# Antibody substitutions at the surface of a YlbF family regulator

The antibody Fv covered a mostly helical surface on a YlbF family regulator from Bacillota, where aromatic and aliphatic side chains lay among charged and polar ones.

Target sequence: MENEQMDIIAMTRKLGAMLQQDDRYTAYHLAKQANDQDEDLQKLIGEFNLKRMELNSEMSKPDKDRDKLTALDGKIKELYGQIMANKNMAVFNNVKNAMDELLSQINMIITMSANGEDPATCSVEHSCGGNCSSCGGCH

Starting antibody: VH: QVELVQSGAEVKKPGESLKISCKGSGYTFTDHYIGWVRQAPGKGLEWMGEIDPEDSETEYSPSFQGQVTISADKSISTAYLQWSSLKASDTAMYYCARPLYSFGPYVYWGQGTLVTVSS VL: DIALTQPASVSGSPGQSITISCTGTSSDVFFGNSQSWYQQHPGKAPKLMIYEDRRANSGVSNRFSGSKSGNTASLTISGLQAEDEADYYCSSLPIFRRRLVFGGGTKLTVL

Computed backbone of the complex, before any changes:
């Protein structure tokens, strides 16, 4: 006896396929590719991440060197400013925001449904700050 | 030792203005961001925004942009959160917090300021 | 905007291990977003427990540990004790848009 019901996992795979056809998905991945191919940007990102690792390593020590921590923090702030000034990074941040909002709406519906909200009527908008930290929707 | 001490609880009516404070001590105030976090009764934590006291550069959560003003007076090591016209929905606990370093977690927290807005 | 999803509640018995999940809406493959966990007892300010994959300081019990895989972070509490009953918040700092994000919180009940 076969069950003709579409199961939850099969529906989720269909949602994934629809996501990959969405213009927001395409724009995000094209901008990501432009970032990945920007050698100057990738060098800055590498330095930024390396300095953050160095700072975290110093913070792990029982005898932390405060002057070293201050210098590392200053360099990290400088590198961040340079990364944010990059044109490809600016484009990427815009399209990433659109992709993140889509994913947030999807996750909100699923989470609110699991908590007993009506999936047809539950709020998918972050009206209380773009960051709805309470259980249930923001009304 | 690092401390953040907030002003006392407030009971207000809708439409009134309010300015609450967060005084930092035990460190160089201008070296570190100060953030503000809201928690409505029985609800979770919401990041409102952050200020660099050195130059007063301020970042707001999109939901709070234009709803509150974050400021600092570095001469007295104090950050502020301010409303020009309170709403009942502003009833919440408000925390100030300081990160460990610029891109680190909030390690130091004020004790909280309870703001109650009711008719 | 980035959103962080946590289960609304978890429960466990004393001595058990429990894990609280935190899932972001995307990964930033150019940076690892900073990931943290906070504990909040009723009427108290939040307390930083875990930064990245390590305890915030030596005052945090070694029963608390954190891990991250893809866009999901996990807080594990081993040897569960009554005092662990609290609300737990994950947070992330999206480096490219310096705007801190909190998850919705998870209420841990010790039965």
């Amino acid at each position: 006896m076969e069950n003709e019901q579409m199961d939850i996992i099969a529906m989720t795979r269909k949602l994934g396929a629809m996501l990959q056809q969405d213009d927001r998905y395409t724009a995000y991945h094209l901008a990501k590719q432009a970032n990945d191919q920007d050698e100057d940007l990738q060098k800055l990102i590498g330095e930024f991440n390396l300095k953050r690792m160095e700072l975290n390593s110093e913070m792990s020590k029982p005898d932390k060197d405060r002057d070293k921590l201050t210098a590392l923090d200053g360099k990290i702030k400088e590198l961040y400013g340079q990364i944010m000034a990059n044109k490809n990074m600016a484009v990427f941040n815009n399209v990433k925001n659109a992709m993140d909002e889509l994913l947030s709406q999807i996750n909100m519906i699923i989470t609110m449904s699991a908590n007993g909200e009506d999936p047809a009527t539950c709020s998918v908008e972050h009206s209380c700050g773009g960051n709805c930290s309470s259980c249930g929707g923001c009304h | 030792q690092v401390e953040l001490v907030q002003s006392g609880a407030e009971v207000k009516k809708p439409g009134e203005s309010l300015k609450i404070s967060c005084k930092g001590s035990g460190y160089t105030f201008t070296d570190h961001y100060i953030g503000w976090v809201r928690q409505a009764p029985g609800k979770g934590l919401e990041w409102m925004g952050e200020i660099d006291p050195e130059d007063s550069e301020t970042e707001y959560s999109p939901s709070f942009q234009g709803q509150v003003t974050i400021s600092a007076d570095k001469s007295i090591s104090t950050a502020y959160l301010q409303w020009s016209s309170l709403k009942a929905s502003d009833t919440a606990m408000y925390y100030c917090a300081r990160p460990l370093y610029s891109f680190g977690p909030y390690v130091y927290w004020g004790q909280g300021t309870l703001v109650t807005v009711s008719s | 905007d980035i959103a962080l999803t946590q289960p609304a509640s978890v429960s466990g018995s004393p001595g058990q291990s429990i894990t609280i999940s935190c899932t972001g809406t995307s990964s930033d493959v150019f940076f690892g977003n900073s990931q943290s966990w906070y504990q909040q007892h009723p009427g108290k300010a939040p307390k930083l427990m875990i930064y990245e994959d390590r305890r915030a300081n030596s005052g945090v019990s070694n029963r608390f540990s954190g891990s991250k895989s893809g866009n999901t972070a996990s807080l594990t509490i081993s040897g569960l004790q009554a005092e662990d009953e609290a609300d737990y918040y994950c947070s992330s700092l999206p480096i490219f848009r310096r705007r801190l994000v909190f998850g919705g919180g998870t209420k841990l009940t010790v039965l």

Every structure and outcome here reflects a computed view of the interface, not a laboratory measurement. Numbering runs sequentially along each chain, and antibody residues are marked heavy or light.

1. Light F31L replaced a CDR-L1 ring that rested against target Ile45 and Asn49. Predicted affinity stayed about level, and the parent sequence was kept. The antibody shifted, and the leucine found no lasting partner, suggesting that the ring's original contacts contributed little.

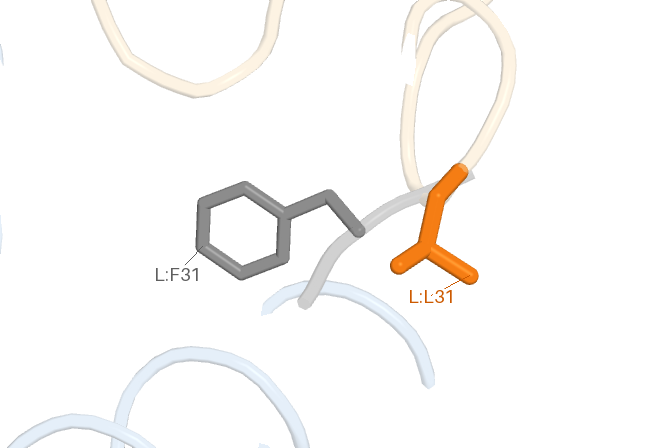
Light F31L has no target residue near enough to draw; close-ups show old side chains gray, new ones orange and target residues blue. Dashes in these pictures mark polar contacts in a single prediction; the discussion ignores those that don't recur across predictions.

2. Heavy S102K and F103K changed CDR-H3, where the serine hydrogen-bonded to target Asp73 and touched Lys77, and the phenylalanine lay against target Phe48, Ile76 and Tyr80. With both lysines, predicted binding weakened sharply, and they were dropped. No reliable pose emerged. Lost hydrogen bonds and a charge in a hydrophobic patch were plausible causes, but could not be separated.

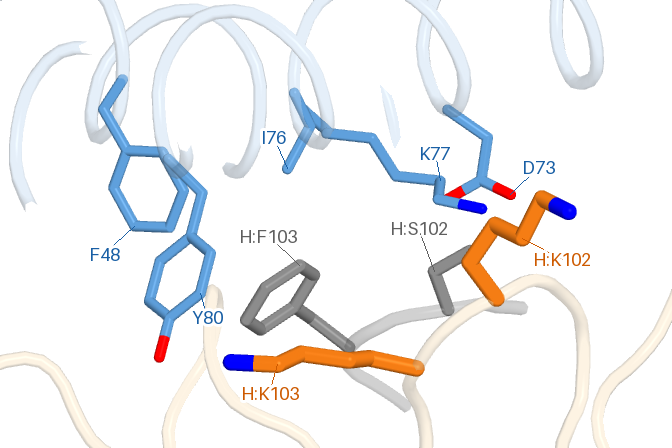
Heavy S102K and F103K are overlaid on the earlier pose, beside target Phe48, Asp73, Ile76, Lys77 and Tyr80.

3. Light R97G and R98K altered CDR-L3, where the first arginine hydrogen-bonded to target Asn97 and the second's backbone to target Tyr80. Against the target, this design showed a large computed loss in affinity and was discarded. Its placement was uncertain. Glycine may have loosened the loop, or lysine may have been a poor stand-in for arginine.

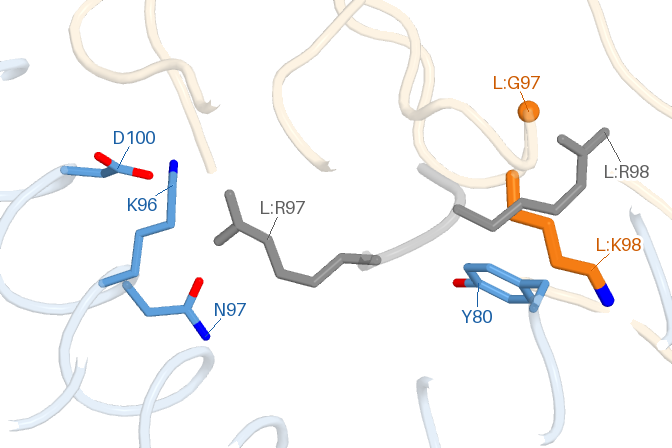
Light R97G and R98K are overlaid on the earlier pose, beside target Tyr80, Lys96, Asn97 and Asp100.

4. Light R98M changed only the arginine whose backbone bonded to target Tyr80. The result was a predicted loss in affinity, so the parent sequence stood. There was no dependable pose to inspect. Methionine has the same backbone, so the arginine side chain probably mattered in a way that bond did not explain.

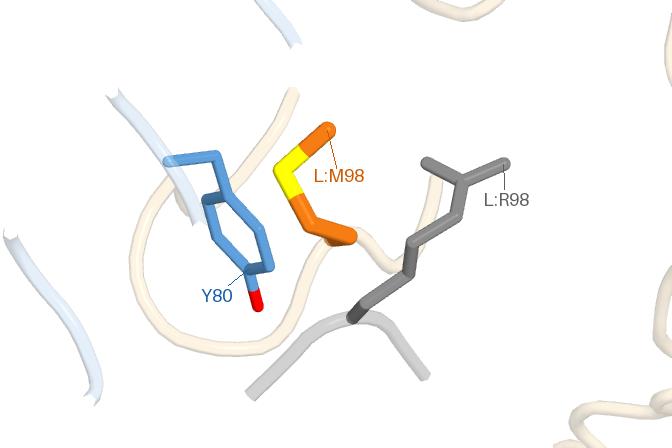
Light R98M is shown with target Tyr80.

5. Light I95E put an acid in place of a CDR-L3 isoleucine lying against target Phe48 and Arg52. With it, modelled binding held steady, and it was not adopted. In a shifted pose, the glutamate only grazed target Ile45 and Asn49. Light Glu52 lost its salt bridge to target Arg52, perhaps offset by new packing of heavy Tyr33 and Tyr101 against target Lys77 and Leu69, respectively.

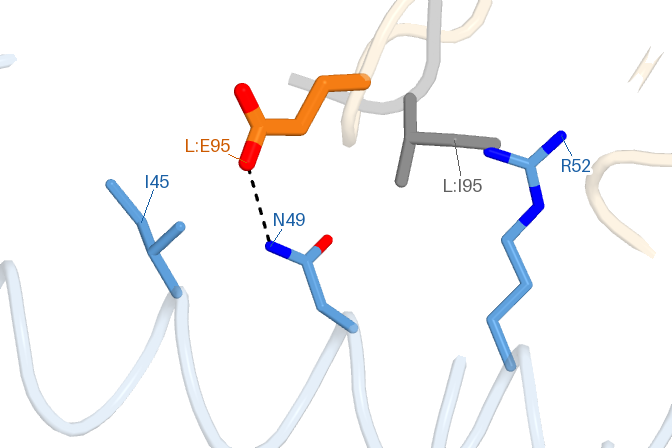
Light I95E is shown with target Ile45, Asn49 and Arg52.

6. Light V29T introduced a hydroxyl where a CDR-L1 valine touched target Lys32. Assessed against the target, the design gained predicted affinity and became the parent sequence. The pose moved, the threonine had no stable contact, and the salt bridge from light Glu52 to target Arg52 disappeared. These contacts did not explain the gain.

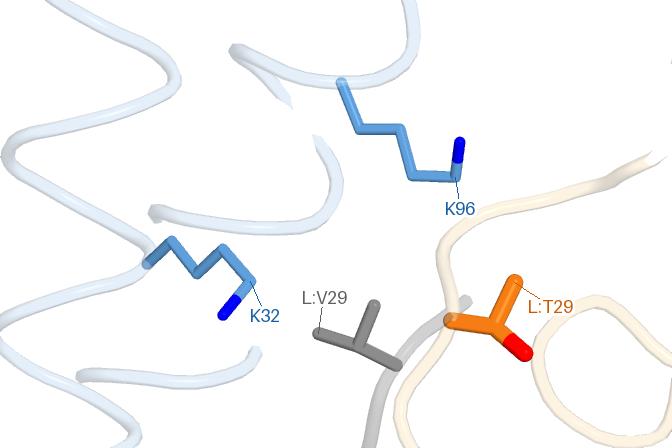
Light V29T is shown with target Lys32 and Lys96.

7. Light S34E replaced a CDR-L1 serine that now only brushed target Arg52. Predicted affinity fell, and the serine stayed. The glutamate did form a salt bridge with that arginine as the pose shifted. The pairing may not have repaid the cost of stripping water from the charges and rearranging the interface.

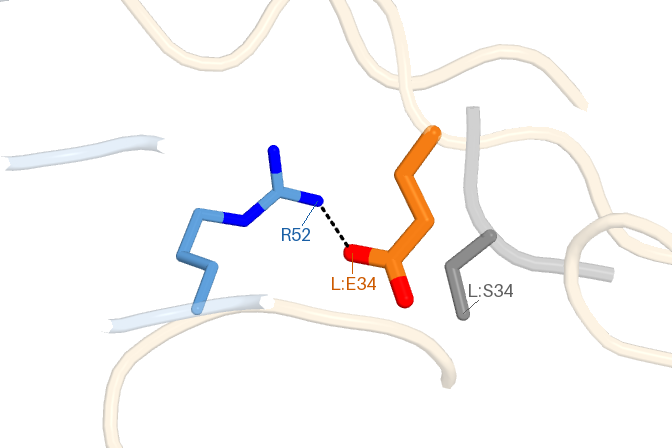
Light S34E is shown with target Arg52.

8. Heavy D31E lengthened a CDR-H1 acid in faint contact with target Asp73 and Lys77. With glutamate, expected binding was about the same, leaving the parent sequence in place. The new side chain merely skimmed target Thr70 and Asp73, consistent with a peripheral position.

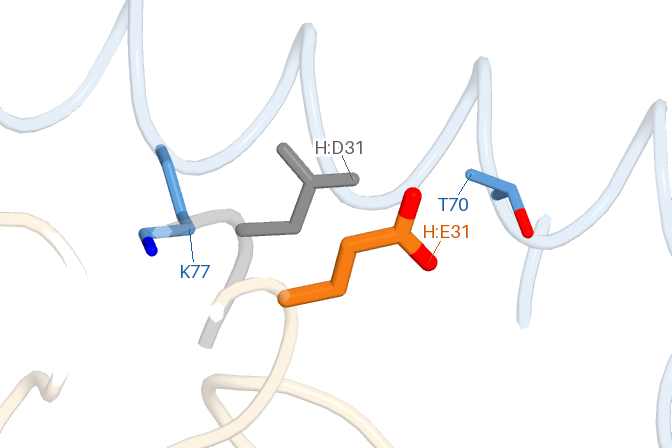
Heavy D31E is shown with target Thr70 and Lys77.

9. Heavy G104L added a side chain at a CDR-H3 glycine with no consistent target contact. The design showed a computed gain in affinity and was carried forward. The leucine settled against target Leu55, plausibly burying more hydrophobic surface. Hydrogen bonds also formed from light Tyr51 to target Asn56 and from the light Arg98 backbone to target Tyr80, while light Arg97 lost its bond to target Asn97.

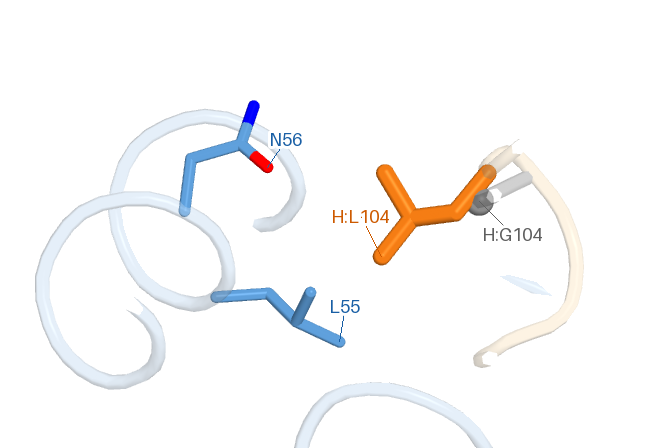
Heavy G104L is shown with target Leu55 and Asn56.

10. Heavy D31S removed the acid that grazed target Asp73 and Lys77. The prediction was parity, and the substitution was set aside. Serine kept the same faint contacts, so charge here seemed unimportant. Elsewhere, light Phe96 reached target Phe92, and light Arg98 lost its backbone bond.

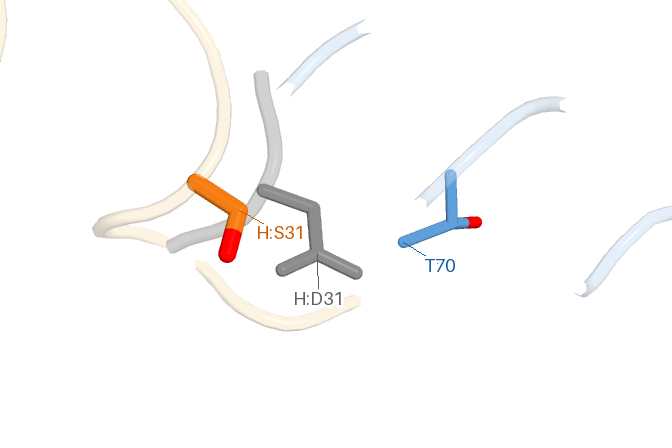
Heavy D31S is shown with target Thr70.

11. Light F30G removed a CDR-L1 ring that had initially touched target Asn35 and Phe92 but had no regular partner in the parent sequence. With glycine, predicted binding held steady, and the phenylalanine was retained. Glycine also stayed out of contact, so there was probably little to lose in this pose.

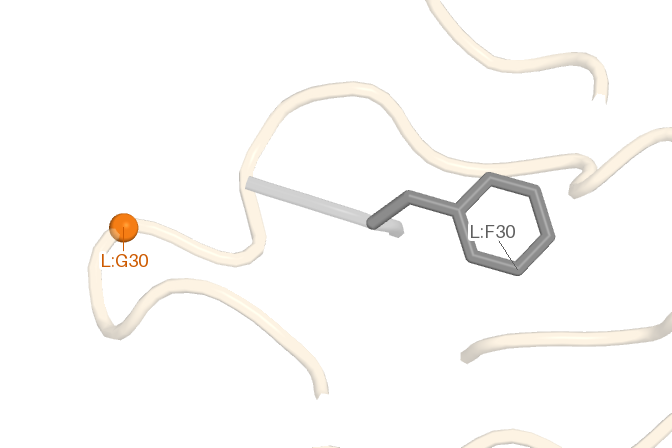
Light F30G is shown with no target residue close enough to draw.

12. Light L100W enlarged a CDR-L3 residue that had no settled contact with the target. Computed affinity was essentially unchanged, and the parent sequence remained. Tryptophan found no partner either, so its bulk apparently went unused. Heavy Tyr33 gained contact with target Lys77, while the losses included heavy Leu104 against target Leu55.

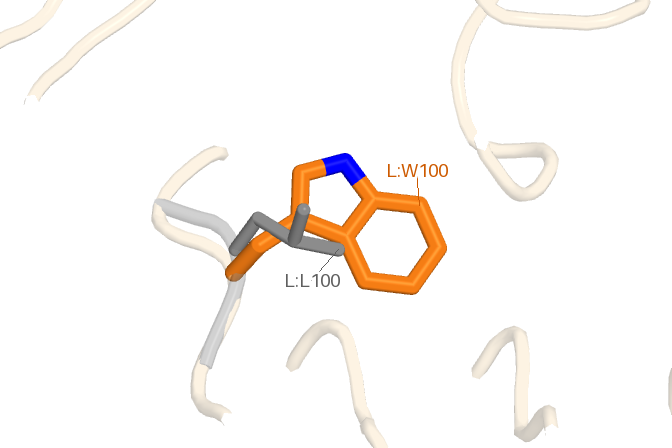
Light L100W is shown with no target residue within drawing range.

13. Light R54Q and I95V changed a CDR-L2 arginine that skimmed target Asn56 and Ser60, and the isoleucine against target Phe48 and Arg52. The pair gave similar predicted affinity and was not kept. Glutamine still brushed target Ser60, while valine preserved the packing and added a backbone hydrogen bond to target Tyr80. Both seemed to cover the old roles.

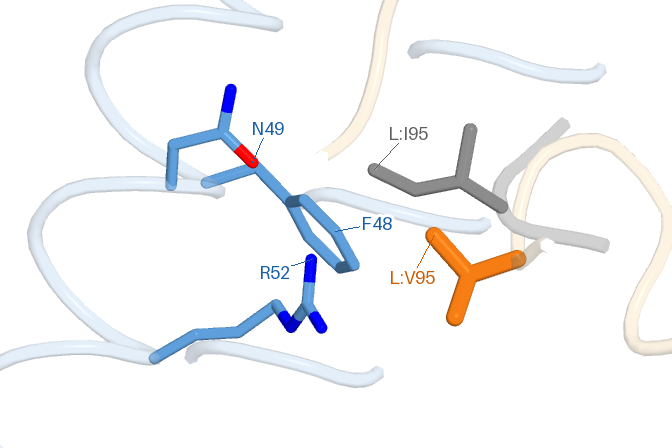
Light I95V is shown with target Phe48, Asn49 and Arg52.

14. Light F31Y and P94E replaced CDR-L1 and CDR-L3 residues that lacked persistent target contacts in the parent sequence. With both, predicted binding improved, and the design became the parent sequence. In a shifted pose, the tyrosine nestled among target Lys32, Ile45, Met89 and Phe92 and hydrogen-bonded to Asn35. The glutamate lay against target Lys96, though near the like charge of Asp100. Light Phe96 gained target Phe48 and Tyr80, while heavy Leu104 left target Leu55. Broader aromatic packing may have helped, but neither substitution was tested alone.

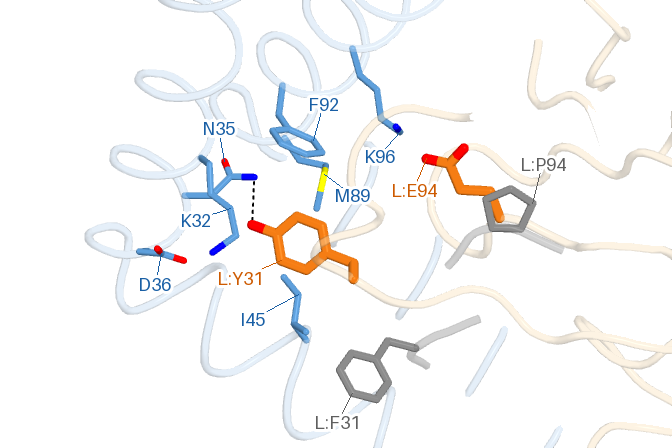
Light F31Y and P94E are shown with target Lys32, Asn35, Asp36, Ile45, Met89, Phe92 and Lys96.

15. Heavy F103I and light I95D replaced the ring against target Phe48, Ile76 and Tyr80 and the isoleucine beside target Phe48. Modelled against the target, the design lost a great deal of affinity and was rejected. The pose shifted, and heavy Ile103 no longer reached target Tyr80, while light Asp95 still touched target Phe48 and formed a salt bridge with Arg52. Losing the ring, placing a charge beside a hydrophobic residue, or both could have been responsible.

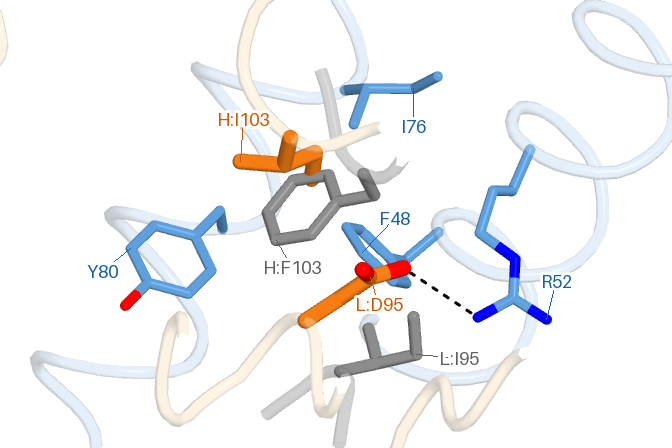
Heavy F103I and light I95D are shown with target Phe48, Arg52, Ile76 and Tyr80.

The best overall was design 14, carrying heavy G104L and light V29T, F31Y and P94E. It was predicted to bind far better than the starting antibody.

Final antibody: VH: QVELVQSGAEVKKPGESLKISCKGSGYTFTDHYIGWVRQAPGKGLEWMGEIDPEDSETEYSPSFQGQVTISADKSISTAYLQWSSLKASDTAMYYCARPLYSFLPYVYWGQGTLVTVSS VL: DIALTQPASVSGSPGQSITISCTGTSSDTFYGNSQSWYQQHPGKAPKLMIYEDRRANSGVSNRFSGSKSGNTASLTISGLQAEDEADYYCSSLEIFRRRLVFGGGTKLTVL

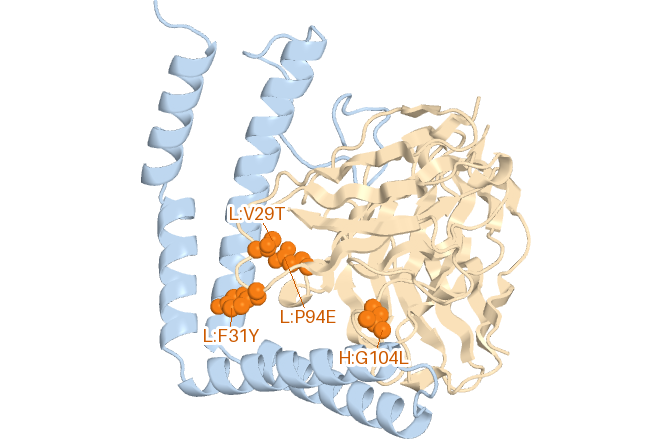
The final complex shows the target in pale blue and the antibody in pale orange, with substituted side chains as orange spheres.

On the heavy chain, the predictions favored an aromatic ring at 103 against target Phe48, Ile76 and Tyr80, and a small hydrogen-bonding residue at 102 facing target Asp73, although both were changed only in paired substitutions. Heavy Leu100 and Tyr101 covered target Met59, and heavy Asp52 paired with target Lys77, but these were never varied. Leucine was preferred to glycine at heavy 104, even though its contact did not persist.

On the light chain, the predictions favored threonine at 29, and tyrosine at 31 together with glutamate at 94. They also favored keeping the arginines at 97 and 98, near target Asp100 and Tyr80 respectively, with direct evidence only for 98. The unvaried light Phe96 covered the hydrophobic surface around target Phe48, Ile83 and Met89. Heavy 31 and light 95 tolerated some change.

The changes to avoid were lysines at heavy 102 and 103 together, replacement of light Arg98, glutamate at light 34, and heavy F103I combined with light I95D. Both designs in which a new acid formed a salt bridge with target Arg52 were predicted to bind more weakly.